The target was the bacterial SsrA-binding protein.

Target sequence: MPNIKVITKNRTANEYEIEEKFIAGISLLGSEVKSIRKGNVSIDEAVITFIKGRPFILNMYVAPYQNSHFGHEPTRTRALLLTKEEIEKLYGKATRKEMKIIPLSVIIKDNKLVKIEIGLGKKKKLWDKRKDIIEREMRRKERELRRF

Starting minibinder sequence: SEEEYKEYLKQQFIDLVEGIQDVVRELMKSFNKKQRKIAEEFLEWSDDKIEQVRIIDRPLEAVIVALEDHYLQLIKALIKFIRLIKENQ

This is the structural model for those sequences.
Amino acid sequence: MPNIKVITKNRTANEYEIEEKFIAGISLLGSEVKSIRKGNVSIDEAVITFIKGRPFILNMYVAPYQNSHFGHEPTRTRALLLTKEEIEKLYGKATRKEMKIIPLSVIIKDNKLVKIEIGLGKKKKLWDKRKDIIEREMRRKERELRRF
Amino acid sequence: SEEEYKEYLKQQFIDLVEGIQDVVRELMKSFNKKQRKIAEEFLEWSDDKIEQVRIIDRPLEAVIVALEDHYLQLIKALIKFIRLIKENQ
Repeated sequence: MPNIKVITKNRTANEYEIEEKFIAGISLLGSEVKSIRKGNVSIDEAVITFIKGRPFILNMYVAPYQNSHFGHEPTRTRALLLTKEEIEKLYGKATRKEMKIIPLSVIIKDNKLVKIEIGLGKKKKLWDKRKDIIEREMRRKERELRRF
Repeated sequence: SEEEYKEYLKQQFIDLVEGIQDVVRELMKSFNKKQRKIAEEFLEWSDDKIEQVRIIDRPLEAVIVALEDHYLQLIKALIKFIRLIKENQ
């Protein structure tokens, strides 16, 4: 049974209804892996884009690990490792179905392999938020009736 | 087979890095204290690079993409190493 440890989640992912998920490899430096293992990583501002048909993750923050002349740039652009079939499915659905590609989490598989969980989803509609407002208003009205 | 070719490509990269490390270790014999520290940092960095390549678990096409990135980073690191050694003579 594979050992999956979730290191961090994208806090903005709740704004989307995720319809399909992918697990991507990511090209990292050793210093980056060390920082990620410590949890010193954030994908809250990260975006996934295609450059010449290849997927990259931008604005993924990985904290520096020890002061070294050969460290890493915290927000450097990093290649995502997906098969051609996965890329075609991801790109096709994103462009044709108005879906967004959202980085969901950073995980470590089998205590060795850093992976990026990717979601295809649509922005949640405004009325999902209105349901909470309506329920609060109904509860307020109910309390007012009880006074009388 | 595709799996054999994938591992061959990974090993070619590793062999290159190890060759560079051997050269760095020979140069360290004549380095001053500051240069030796820089070289030790490079050797640690390159050891991490070798490990990252060894553990890649993706199919051949993804390995090729990963190796292109690793080659680029190795070149950048080597250029930086040479500059730092010269600056600390």

All structures and changes in binding described here were predicted by a computational model, and none was measured.

The first mutant changed A to L at position 66, in helix 3 of the binder, where the alanine rested against the target's L81. It ranked far lower than the starting design, which remained the baseline. The model could not place the mutant on the target with confidence. A likely reason is that the space beside L81 had room for a methyl group but not for a branched leucine.

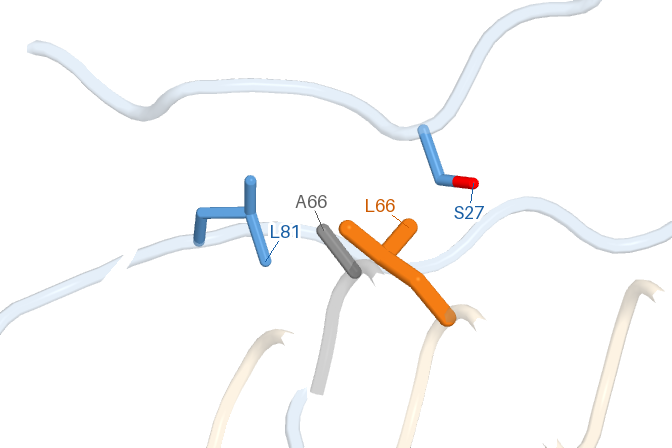
A to L at position 66, with the old side chain in gray, the new one in orange and target residues S27 and L81 in blue. Here and below, any dashes link polar atoms that lie close in one sampled model; a bond that most other predictions lack is treated as absent in the text.

In helix 2, the binder's D48 lay against target G30 and formed a salt bridge with target K34. With D to E at position 48, computed binding went down sharply, and no reliable complex emerged. Glutamate keeps the negative charge, so the extra length and flexibility of its side chain were the more probable problem this close to the target's backbone.

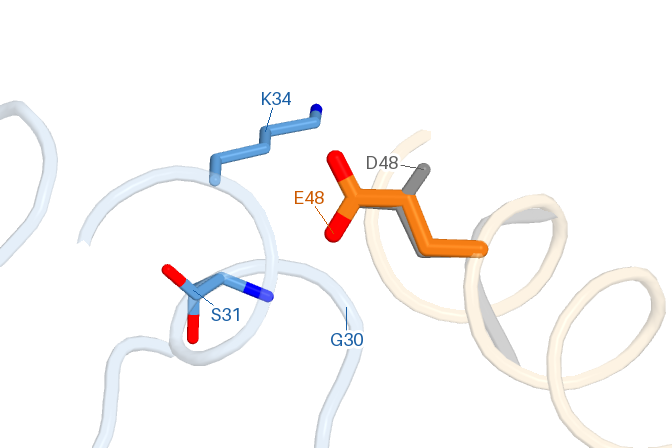
D to E at position 48, overlaid on the baseline pose near target G30, S31 and K34.

The substitution I to E at position 55 replaced a helix 2 residue that touched the target's L113. This mutant scored far below the baseline, and its position on the target was uncertain. It probably lost a useful hydrophobic contact while putting a carboxylate, which prefers water, beside a leucine.

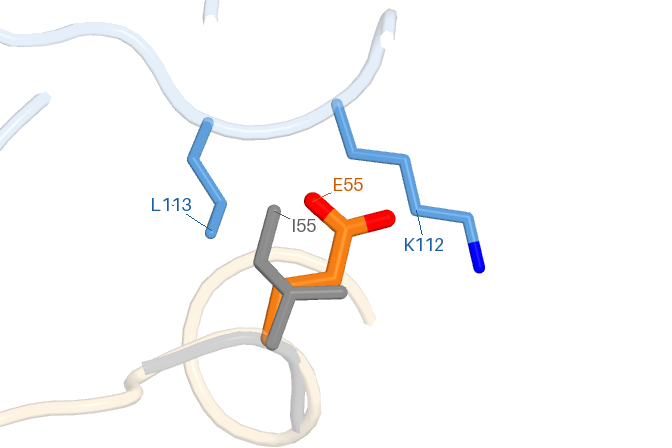
I to E at position 55, superimposed on the baseline pose beside target K112 and L113.

One mutant combined E to Y at position 44, D to E at position 69 and H to N at position 70. In the baseline, E44 paired with target K34, D69 touched and hydrogen-bonded to target S27, and H70 only grazed target S27 and L28. Predicted binding was much weaker, with no dependable structure to inspect. Loss of the salt bridge to K34 may have contributed, but the three effects could not be separated.

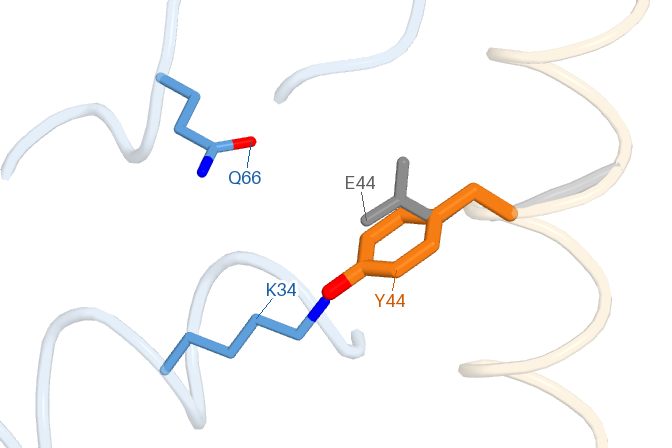
E to Y at position 44, laid over the baseline pose with target K34 and Q66.

Next came Q to K at position 52, A to R at position 66 and F to L at position 81. The binder's Q52 had brushed target L28, L29, G30 and V33, while A66 met target L81 and the binder's F81 met target F70. The mutant ranked far lower and had no convincing placement. Arginine could have crowded position 66, as leucine apparently had, although the other two substitutions may also have cost something.

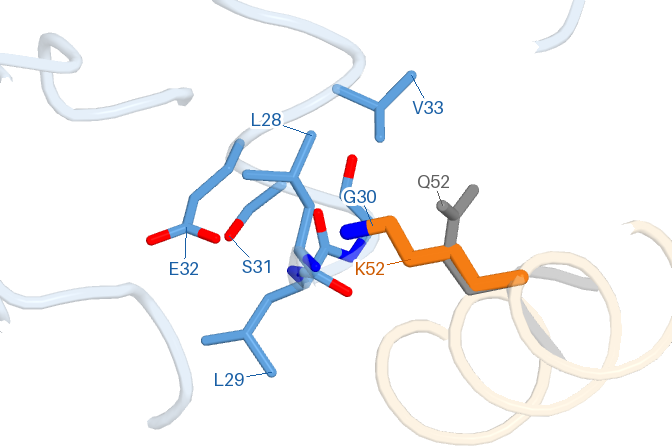
Q to K at position 52, overlaid on the baseline pose along target residues L28 through V33.

Another mutant carried E to Q at position 41, R to A at position 58 and H to Y at position 70. Binder E41 had hydrogen-bonded to the backbone and side chain of target H69 and leaned on target F70. R58, in the binder's loop, had touched target L81, hydrogen-bonded to its backbone and formed a salt bridge with target E86, though it sat near the like charge of target K115. Binder H70 had made only marginal contact.

Computed binding fell steeply, and the model settled on no trustworthy arrangement. Alanine can make neither of the arginine's polar side-chain interactions, which is a plausible cause, but that substitution was not tested alone.

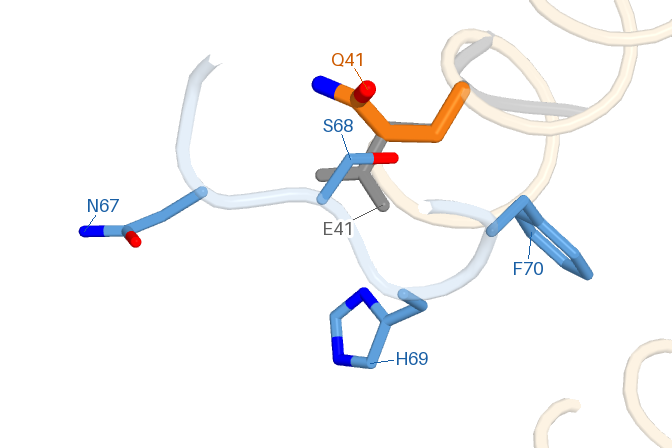
E to Q at position 41, superimposed on the baseline pose with target N67, S68, H69 and F70.

The substitutions I to V at position 38, A to V at position 66 and A to K at position 77 were made together. Binder I38 had sat against target F70, A77 had just reached the same ring, and A66 had faced target L81. The result scored far below the baseline and could not be positioned reliably. Larger side chains at the two alanine sites may have held helix 3 away from the target, and the shorter valine at 38 may have covered less of F70.

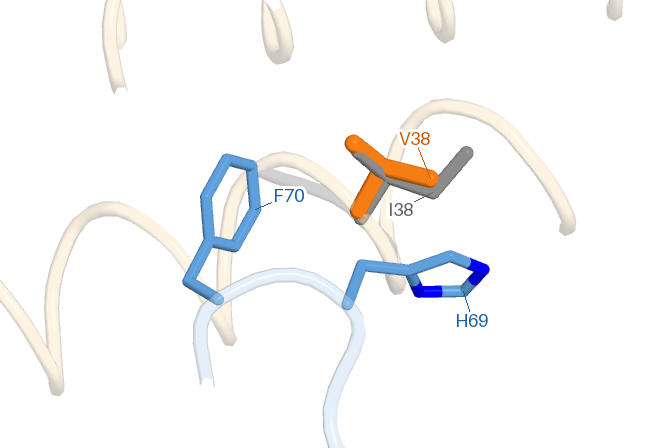
I to V at position 38, laid over the baseline pose next to target H69 and F70.

The next mutant had W to F at position 45, K to Q at position 49 and H to Y at position 70. In helix 2, W45 had rested on target F70 and hydrogen-bonded to its backbone, and K49 had skimmed target L29. In helix 3, H70 had lightly touched target S27 and L28. Predicted binding was much stronger, and this mutant became the baseline, with all three substitutions carried forward.

F45 still lay against F70, without the hydrogen bond. Q49 settled against L29 and hydrogen-bonded to the backbone of target G30, and Y70 hydrogen-bonded to the backbone of L28. The smaller ring may have fitted better, and removing a positive charge may have suited a lysine-rich target, but no single substitution could be given the credit.

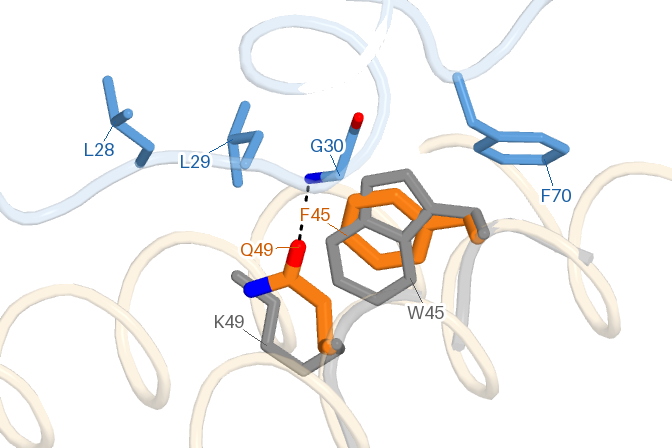
W to F at position 45 and K to Q at position 49, with target L28, L29, G30 and F70.

In the new baseline, binder D69 touched and hydrogen-bonded to target S27 and also formed a salt bridge with target R76. Changing D to Q at position 69 left computed binding about the same, and the substitution was not kept. Q69 retained the hydrogen bond to S27 and, in place of the salt bridge, contacted target A79 and hydrogen-bonded to its backbone. Elsewhere, binder Y70 gained packing against target S27 and L28, while binder D57 lost its salt bridge to target K109. These gains and losses seem to have cancelled.

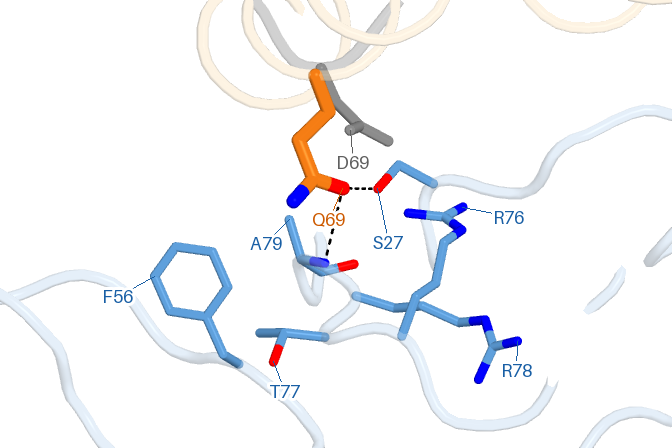
D to Q at position 69, among target residues including S27, R76 and A79.

The same aspartate, with its links to target S27 and R76, was then lengthened by D to E at position 69. This mutant ranked roughly level with the baseline, which stayed in place. E69 kept the salt bridge and still touched S27 but lost the hydrogen bond, and binder Y70 gained contact with S27. The site apparently had room for polar side chains of either length.

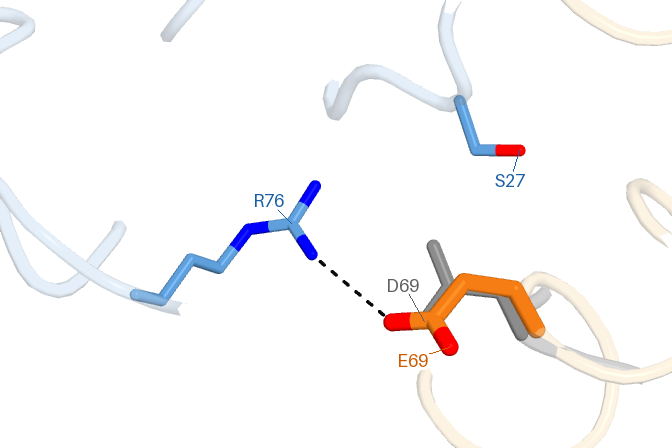
D to E at position 69, with target S27 and R76.

A further mutant combined E to N at position 41, D to E at position 48 and E to D at position 61. E41 had engaged target H69 and F70, and D48 had engaged target G30 and K34. E61, in helix 3, had hydrogen-bonded to the backbone of target K84, close to the like charge of target E85. Computed binding went far down.

The contacts did little to explain the drop. N41 lost the bond to the H69 backbone but kept the other interactions, E48 retained both partners, and D61 kept its hydrogen bond while packing against K84. Binder I38 also reached H69. Glutamate at 48 was a suspect because it had been costly alone in the starting design.

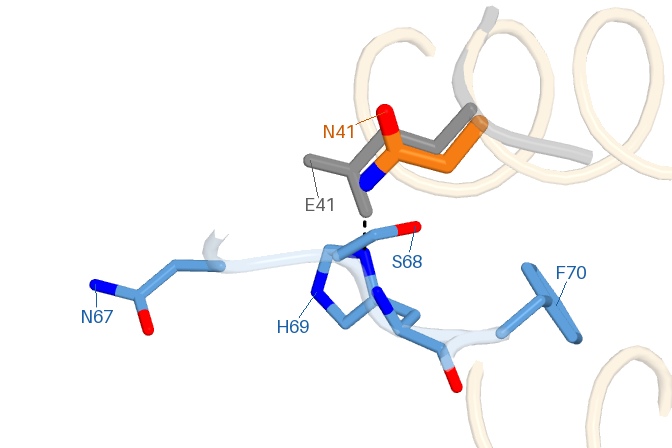
E to N at position 41, beside target N67, S68, H69 and F70.

In the binder's loop, D57 formed salt bridges with target K109 and K115 and touched target L113. After D to E at position 57, predicted binding was essentially unchanged, so the baseline kept its aspartate. E57 stayed against L113 but paired with target K112 instead. With several flexible lysines nearby, either acid could probably find a partner.

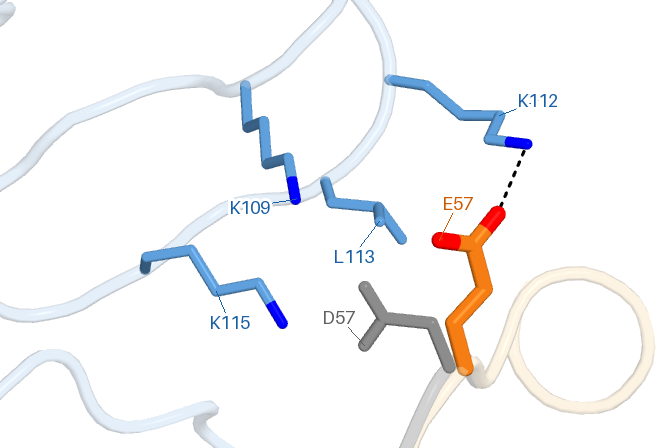
D to E at position 57, with target K109, K112, L113 and K115.

The next combination was E to L at position 41, F to L at position 45 and E to Q at position 61. It replaced the glutamate that hydrogen-bonded to target H69, a ring lying on target F70 and the glutamate bonded to the backbone of target K84. The mutant scored far below the baseline.

L41 touched target S68 and F70 but made no hydrogen bonds to H69, L45 touched target S31 and F70, and Q61 hardly reached the target. The binder gained some packing against target S27, V33 and K34, but its D57 lost the salt bridge to target K109 and its D69 no longer packed against S27. The added packing probably could not replace the lost polar interactions, though each substitution's share was unknown.

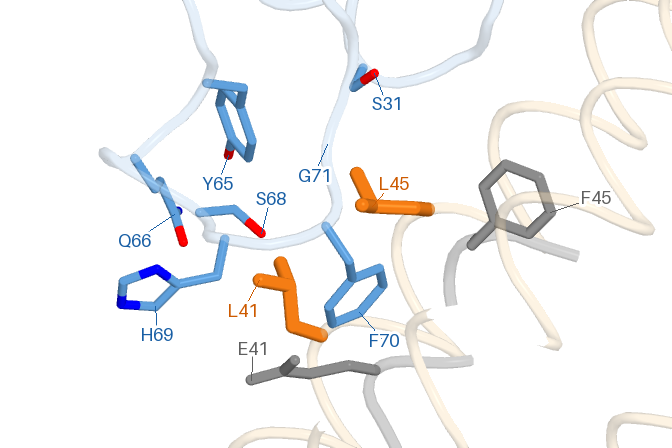
E to L at position 41 and F to L at position 45, with target residues including S31, S68, H69 and F70.

Another mutant brought together E to Q at position 41, F to I at position 42 and D to E at position 69. Binder E41 had held target H69 and, like binder F42, touched target F70, while D69 had linked target S27 and R76. The ranking hardly moved, and none of the three was carried forward. Q41 preserved the hydrogen bonds to H69 and touched target S68 and F70, and I42 still covered F70. E69 kept the aspartate's interactions, and binder Y70 gained contact with S27. This suggested that position 41 depended more on reach and hydrogen bonding than on charge, and that position 42 did not need a ring.

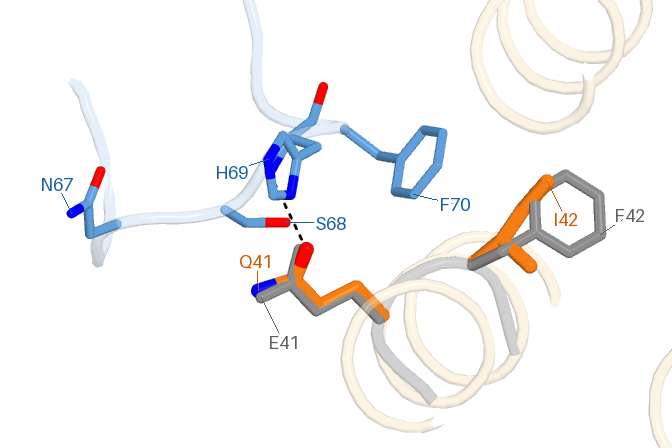
E to Q at position 41 and F to I at position 42, with target N67, S68, H69 and F70.

The following mutant contained D to K at position 48, R to F at position 58 and A to E at position 66. D48 had paired with target K34, R58 had bonded to target E86 and the backbone of target L81, and A66 had nestled against L81. Predicted binding was far weaker, and the model gave no credible complex. Any of the three could have been responsible, since in the baseline arrangement they would set lysine against lysine, remove the arginine's polar bonds and push a charge into a small hydrophobic site.

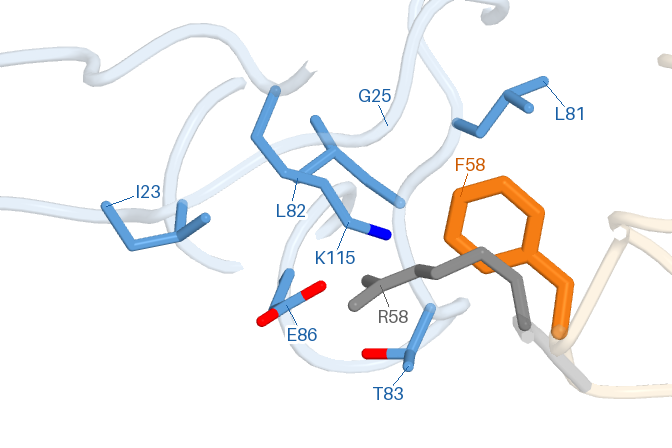
R to F at position 58, overlaid on the baseline pose among target residues including L81, E86 and K115.

The substitution Y to H at position 70 restored the starting residue, replacing a tyrosine that hydrogen-bonded to the backbone of target L28. Computed binding went up, and this mutant became the baseline. H70 made only glancing contact with target S27 and L28. Binder F45 gained contact with target L29, while binder Q49 lost both its packing there and its hydrogen bond to target G30. The contacts did not readily explain the rise, but it implied that the earlier gain had come from the substitutions at 45 and 49, one or both, rather than from the tyrosine.

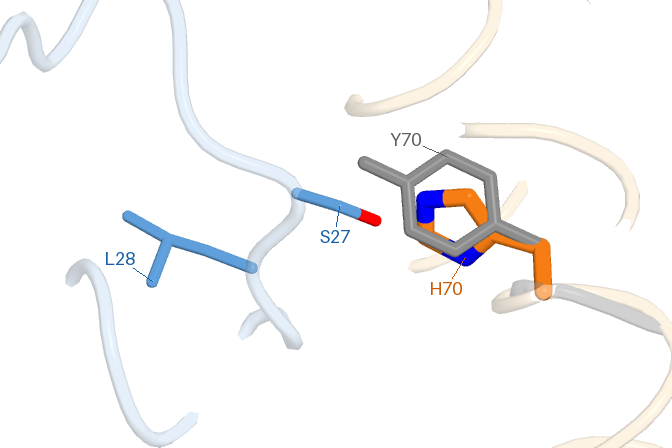
Y to H at position 70, beside target S27 and L28.

In this baseline, A77 in the binder's helix 3 sat directly against target F70. The mutant with A to Q at position 77 ranked lower and was not kept. Q77 still touched F70 and binder L84 now did too, but binder F45 lost its contact with target L29. The longer, polar side chain may have disturbed the hydrophobic cluster around the target's ring.

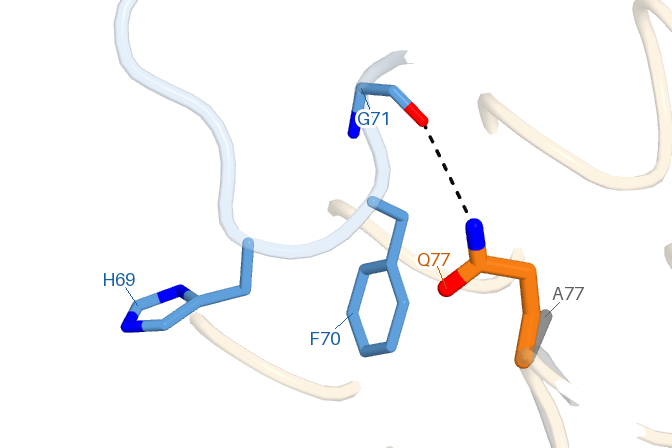
A to Q at position 77, with target H69, F70 and G71.

The best design overall differed from the start only by W to F at position 45 and K to Q at position 49. It ranked far higher than the starting design, and its interface was predicted with confidence.

Final sequence: SEEEYKEYLKQQFIDLVEGIQDVVRELMKSFNKKQRKIAEEFLEFSDDQIEQVRIIDRPLEAVIVALEDHYLQLIKALIKFIRLIKENQ

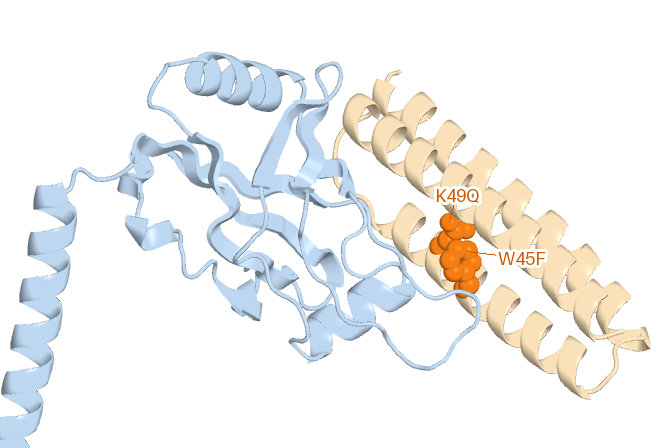
The whole final complex, with the target in pale blue, the binder in pale orange and the side chains that differ from the start as orange spheres.

The predictions favored a binder that enclosed the target's F70, here with I38, F42, F45, A77, K80 and F81. Phenylalanine at 45 together with glutamine at 49 was preferred to tryptophan and lysine, although those two substitutions were never separated. Isoleucine was tolerated at 42 in the one combination tested. At binder position 41, a side chain able to hydrogen-bond to both the backbone and side chain of target H69 appeared to suit best, as glutamate did and glutamine could.

The target's L81 was covered by the binder's small hydrophobic A62, V65 and A66, and its L113 by the binder's I55. Around these contacts, the best design matched charges: binder E44 and D48 with target K34, binder D57 with target K109 and K115, binder R58 with target E86, binder E68 with target R54, and binder D69 with target R76. Position 57 accepted either acid and position 69 either acid or glutamine, whereas position 48 favored the short aspartate.

Single substitutions argued against enlarging the alanines at 66 and 77, lengthening the acid at 48, putting an acid at 55, or choosing tyrosine over histidine at 70, despite the hydrogen bond it added. Replacing the binder's E44, R58, E61 or F81 also went with much weaker predicted binding, but only in combined mutants, so the case for keeping each of those was less certain.